Client: My target is a DUF2790 domain-containing protein from Gammaproteobacteria: MSLRYLPGLSLLLAATAQAATPVPVYHYGMPVDVARVLQLSEPASDTCEVVLASMVYVDSAGRQHSLQYLKLARVCTDRG

The starting binder is this nanobody: DVQLVESGGGLVQPGGSLRLSCAASGFISSRYVMGWFRQAPGKEREFIGAISWSSGFTYYEVSEKGRFTISRDNSKNTLYLQMNSLRPEDTAVYYCAANEGGSLNFLYDYWGQGTLVTVSS

The two are predicted to dock like this:
Amino acid sequence: MSLRYLPGLSLLLAATAQAATPVPVYHYGMPVDVARVLQLSEPASDTCEVVLASMVYVDSAGRQHSLQYLKLARVCTDRG
Amino acid sequence: DVQLVESGGGLVQPGGSLRLSCAASGFISSRYVMGWFRQAPGKEREFIGAISWSSGFTYYEVSEKGRFTISRDNSKNTLYLQMNSLRPEDTAVYYCAANEGGSLNFLYDYWGQGTLVTVSS
């Protein structure tokens, strides 16, 4: 989440410089508490390949998280 | 819903080979990604690899070093795991699983009950 700031609040802006934490990528065995999925997204791909998808979810304590994970591009599975 | 039943487990000597089967019944979506997992006694369950039901595209966890091969036969509704050059550390309960989201090692919805493989001299 990026923040925009006004010039008069330089003290608060120094604190926000620490907020740029990369979205974690799922690795097998990682504990993940998914109570509700809010959003799923993925890069578009015209070839059958592994892509890095994103999930926004809410855990059982009501906190929102983002997580990236490996999946097959939709072209691999949408041939129904 | 799909039901999954693994078979083919048993006792095998080190260096041997074994093919596991996972019979799928009920509704089998062409969108399924099917995976193999295993859990050794006292250890966390670990991911082996996955295959797309419709395309046959395979993905393997890097640590497997090519000893295991995943395949499927859509006409028999069966997923396979061919295991070669077996070692005692391959002793585990092996599970098949399925998901419709395309996910490889995460978010599996359906699981079999497992089949035991014991590798011992």

How does it sit?

Consultant: All structures and outcomes here are computed predictions, not measurements. Numbering is sequential along each chain, not by an antibody scheme.

The binder's CDR3 lies along a target strand, with Gly102 and Leu104 making backbone hydrogen bonds to target Leu72 and Leu70, respectively. Nearby, binder Phe106 sits against a hydrophobic patch. In CDR2, Ser52 and Ser54 hydrogen-bond to the backbone of target Cys76, in a helix, while the binder's Phe57 and Tyr59 cover target Val50. CDR1 meets the target's C-terminal end, and the framework touches target Tyr28.

Client: Might L107F make this a weaker binder?

Consultant: Not weaker, just about equivalent in the prediction. Leu107 in CDR3 rests on target Tyr69, whereas phenylalanine rests on target Met55. One hydrophobic contact seems to replace another, and the starting design remains the current lead.

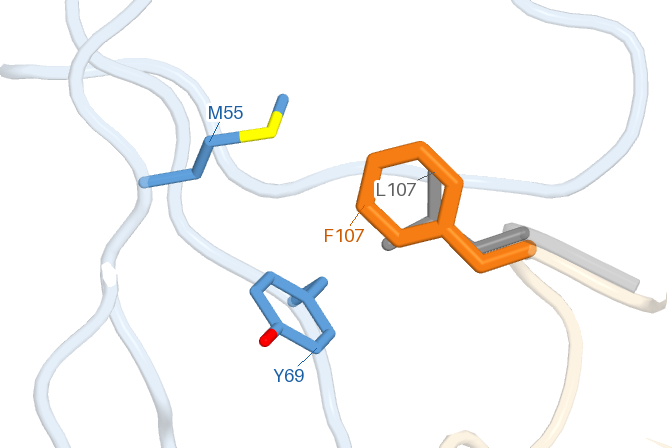
L107F is shown with target Met55 and Tyr69, the old side chain in gray, the new in orange and the target's residues in blue. Here and below, any dashes link polar atoms that lie close in one sampled model; the description keeps to bonds found in a majority of the models.

Client: Any binding benefit from N105Y?

Consultant: Yes, a predicted benefit. Asn105 in CDR3 touches only target Tyr26, while tyrosine also reaches target Tyr28 and Leu70. Its ring probably suits this aromatic and aliphatic surface better than a small amide does. Binder Ser55 also gains a hydrogen bond to the backbone of target Cys76. This mutant becomes the current lead.

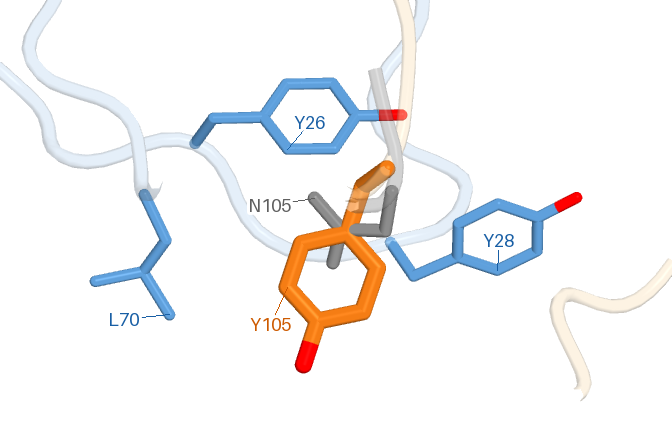
N105Y is shown with target Tyr26, Tyr28 and Leu70.

Client: Does F57V strengthen, weaken or preserve binding, by your best estimate?

Consultant: Weakens, by this estimate. In the current lead, Phe57 of CDR2 spans target Cys48 and Leu72. Valine keeps only the former, and binder Val33 loses target Leu72 too. The ring's reach seems to matter, so it stays.

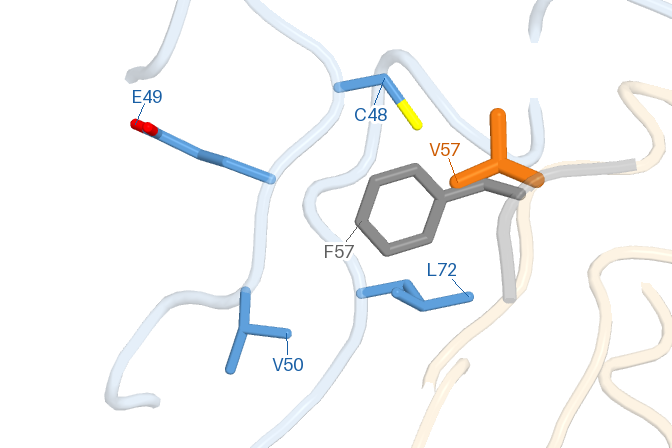
F57V is shown with target Cys48, Glu49, Val50 and Leu72.

Client: Good or bad for binding: S30Y?

Consultant: Good, as modelled. Ser30 in CDR1 only grazes target Thr77, but tyrosine lies against both Thr77 and Asp78. The gain plausibly comes from covering surface that serine is too short to reach. S30Y joins N105Y in the current lead.

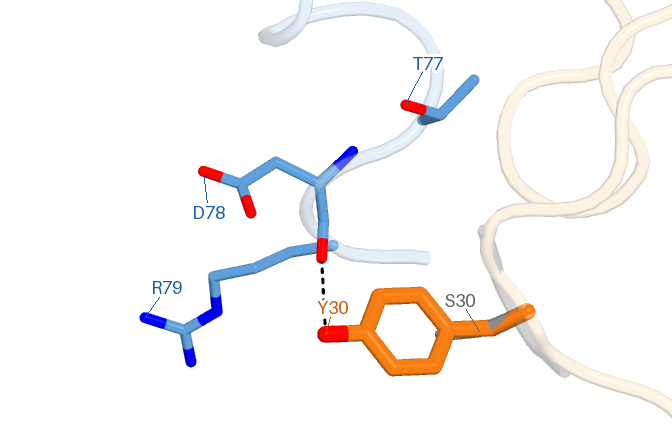
S30Y is shown with target Thr77, Asp78 and Arg79.

Client: I wonder whether S52L makes it a weaker binder.

Consultant: Yes, it is predicted to be far weaker. Leucine touches target Leu72 and Cys76, but cannot replace the serine hydroxyl's bond to the Cys76 backbone. Binder Ser54 loses its bond there too, and binder Tyr30 and Val33 lose contacts. Bulk probably disturbs a close polar fit in CDR2, so serine is kept.

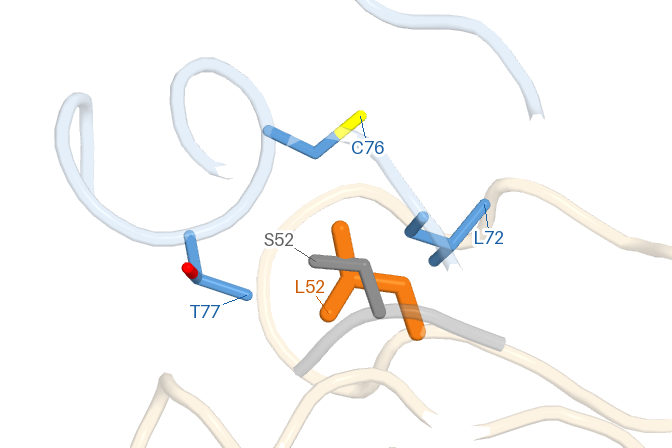
S52L is shown with target Leu72, Cys76 and Thr77.

Client: Any benefit from L104F?

Consultant: None; it is a large predicted liability. Binder Leu104 nestles among target Val50, Leu70, Lys71 and Leu72. Phenylalanine touches the same residues but loses the backbone bond to Leu70. Despite some new packing elsewhere, binder Arg45 and Ser52 also lose hydrogen bonds. The larger ring may push CDR3 off its strand pairing, and leucine stays.

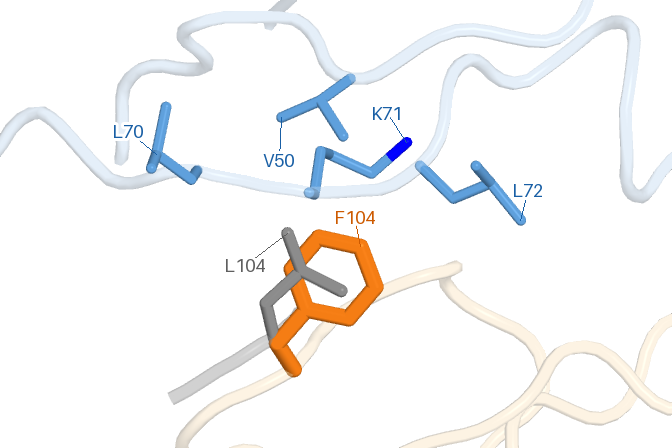
L104F is shown with target Val50, Leu70, Lys71 and Leu72.

Client: Would you expect S55N to strengthen, weaken or preserve binding?

Consultant: Preserve it, by this estimate. Asparagine keeps this CDR2 position's hydrogen bond to the backbone of target Cys76, so either polar side chain seems to serve. Added packing on that cysteine and its neighbours brings no clear gain, and the swap is not carried forward.

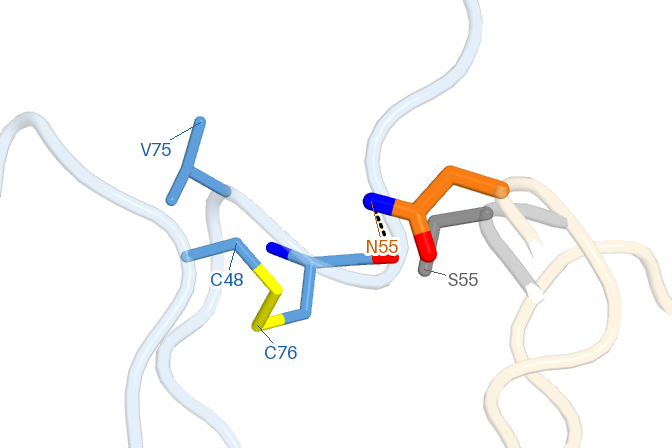
S55N is shown with target Cys48, Val75 and Cys76.

Client: Is Y59R good or bad for binding?

Consultant: Bad, in the prediction. Both side chains at this CDR2 position lean on target Val50, so the contacts don't explain the drop. A ring may simply cover valine better than a flexible, charged chain does. Tyrosine remains.

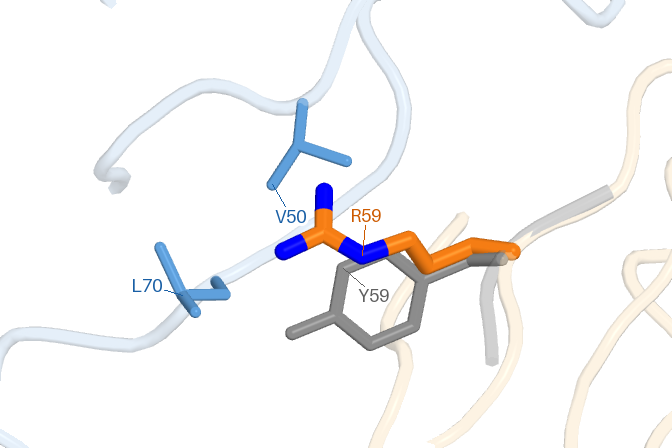
Y59R is shown with target Val50 and Leu70.

Client: Could you tell me if L104T weakens the binder?

Consultant: Yes, the modelled binding is much weaker. Threonine keeps the backbone pairing with target Leu70 and even adds a hydrogen bond there, but gives up target Val50 and Leu72. The extra bond apparently cannot repay the lost hydrophobic packing, so the current lead is unchanged.

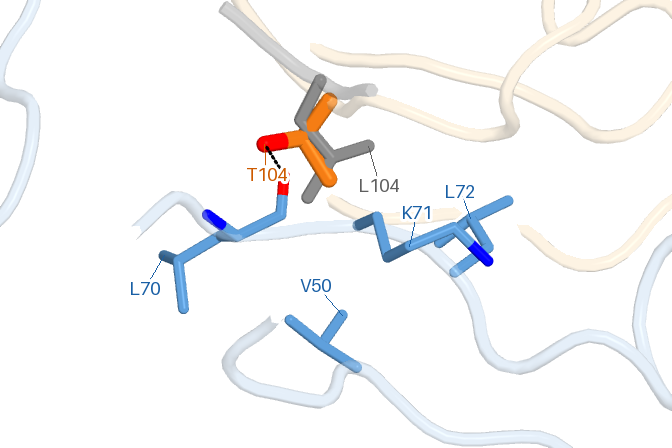
L104T is shown with target Val50, Leu70, Lys71 and Leu72.

Client: Does binding benefit from V33P?

Consultant: No, it is a predicted liability. Proline in CDR1 keeps valine's contact with target Leu72 and adds Thr77. CDR2 gains contacts, but binder Ser55 loses its bond to target Cys76, and CDR3 loses some packing on target Val32 and Tyr69. Proline's rigid backbone may shift the neighbouring loops. Valine stays.

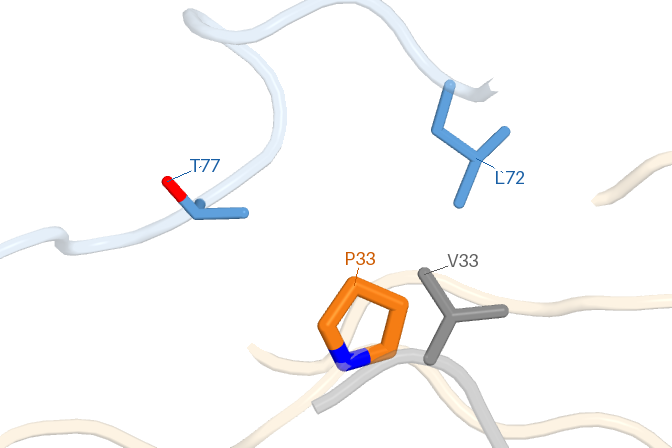
V33P is shown with target Leu72 and Thr77.

Client: What is your estimate for G101I: stronger, weaker or unchanged?

Consultant: Stronger, by this estimate. Gly101 in CDR3 just brushes target Lys71, whereas isoleucine reaches Leu40 and Tyr69 on the target's strands, probably burying hydrophobic surface that glycine leaves open. Binder Tyr30 also picks up target Arg79, while binder Leu107 lets go of Tyr69. The current lead takes this swap.

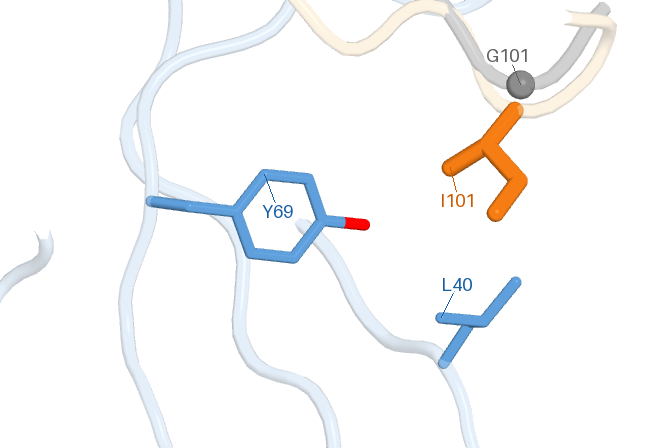
G101I is shown with target Leu40 and Tyr69.

Client: Good or bad: V33L?

Consultant: Bad, as computed. Leucine still touches target Leu72, but binder Tyr30 loses target Thr77, and binder Ser54 loses its bond to target Cys76. The longer side chain may nudge CDR1 and CDR2 out of place, so valine is retained.

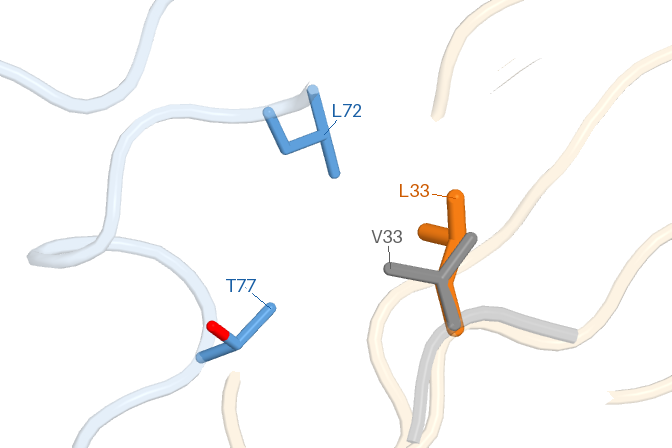
V33L is shown with target Leu72 and Thr77.

Client: Might the F106S mutant be a weaker binder?

Consultant: Yes, far weaker in the prediction. Binder Phe106 contacts target Tyr26, Val32, Met55, Leu67 and Tyr69, and serine retains only Tyr26. Binder Tyr105 and Ser54 lose contacts as well. A small polar group presumably leaves this hydrophobic patch uncovered, and the swap is dropped.

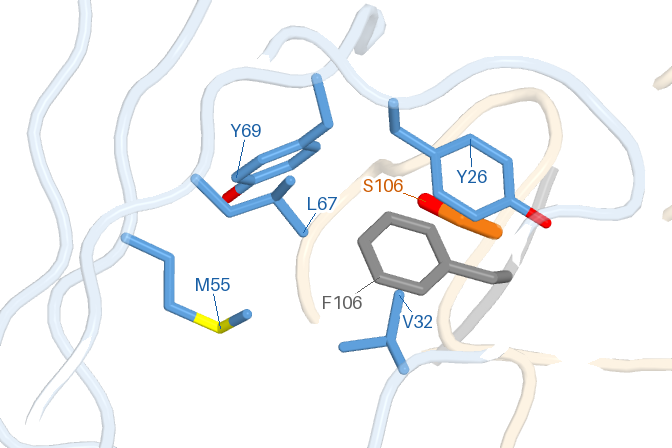
F106S is shown with target Tyr26, Val32, Met55, Leu67 and Tyr69.

Client: Any binding benefit from L107T?

Consultant: None, it is expected to be a liability. In the current lead, binder Leu107 lies against target Val34 and Met55, which threonine hardly reaches. Binder Ser54 also loses its bond to target Cys76. Threonine is probably too short and polar here, so leucine stays.

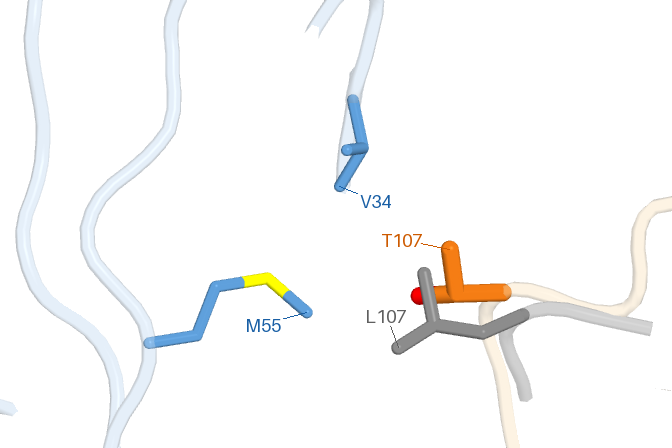
L107T is shown with target Val34 and Met55.

Client: Does F106I strengthen, weaken or preserve binding?

Consultant: Preserves it, by this estimate. Isoleucine holds target Tyr26 and Tyr69 but not Val32, Met55 or Leu67, while binder Leu107 regains Tyr69. Set beside serine's result, this suggests that a sizeable hydrophobic group matters more than a ring. The current lead keeps phenylalanine.

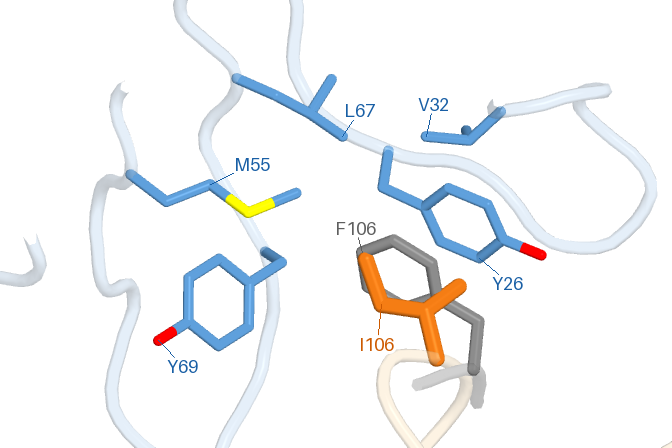
F106I is shown with target Tyr26, Val32, Met55, Leu67 and Tyr69.

Client: Good or bad for binding: L104Y?

Consultant: Very bad, as predicted. This mutant cannot be placed reliably on the target, so there are no new contacts to interpret. By analogy with phenylalanine, tyrosine may be too bulky for leucine's place against the target strand. The swap is not kept.

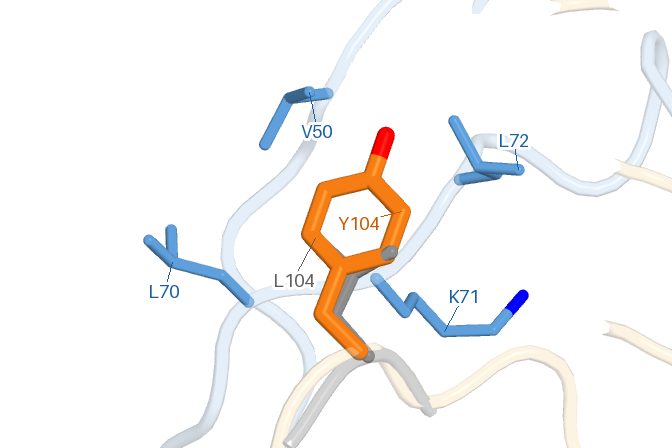
L104Y is shown with target Val50, Leu70, Lys71 and Leu72.

Client: Which design comes out best overall?

Consultant: The one carrying S30Y, G101I and N105Y. It is predicted to bind far better than the start, with a confidently modelled interface. Its sequence is: DVQLVESGGGLVQPGGSLRLSCAASGFISYRYVMGWFRQAPGKEREFIGAISWSSGFTYYEVSEKGRFTISRDNSKNTLYLQMNSLRPEDTAVYYCAANEIGSLYFLYDYWGQGTLVTVSS

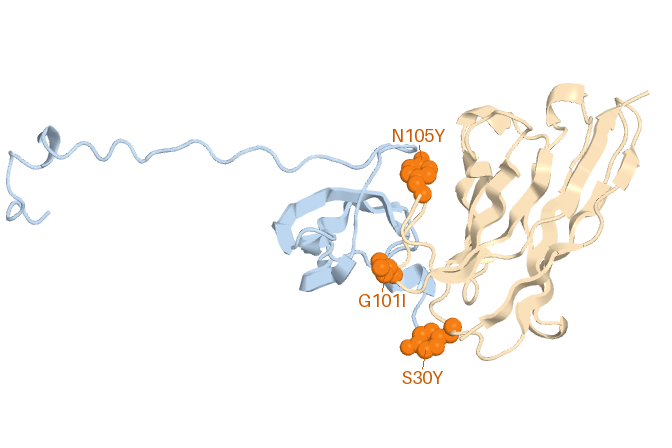
The whole final complex is shown with the target in pale blue, the binder in pale orange and the side chains that differ from the start as orange spheres.

Client: So what does this target want from a binder?

Consultant: The predictions favor a hydrophobic CDR3 whose backbone pairs with the target strand from Leu70 to Leu72. At binder position 104 they favor leucine, with both aromatic replacements and the smaller threonine faring far worse. Position 106 accepts phenylalanine or isoleucine, and 107 leucine or phenylalanine, but each suffers with the small polar residue tried there.

In CDR2, they favor serine at 52, alongside Ser54 and either serine or asparagine at 55, all bonding to the backbone of target Cys76. They also favor keeping the binder's aromatic Phe57 and Tyr59, and its compact Val33 in CDR1.

The predicted gains come where a small binder residue gives way to a larger one that reaches more of the target: tyrosine at 30 and 105, and isoleucine at 101. The swaps to avoid are those that add bulk where the fit already seems close, as at 33, 52 and 104, put proline at 33, or trade hydrophobic packing for polarity, even with an extra hydrogen bond.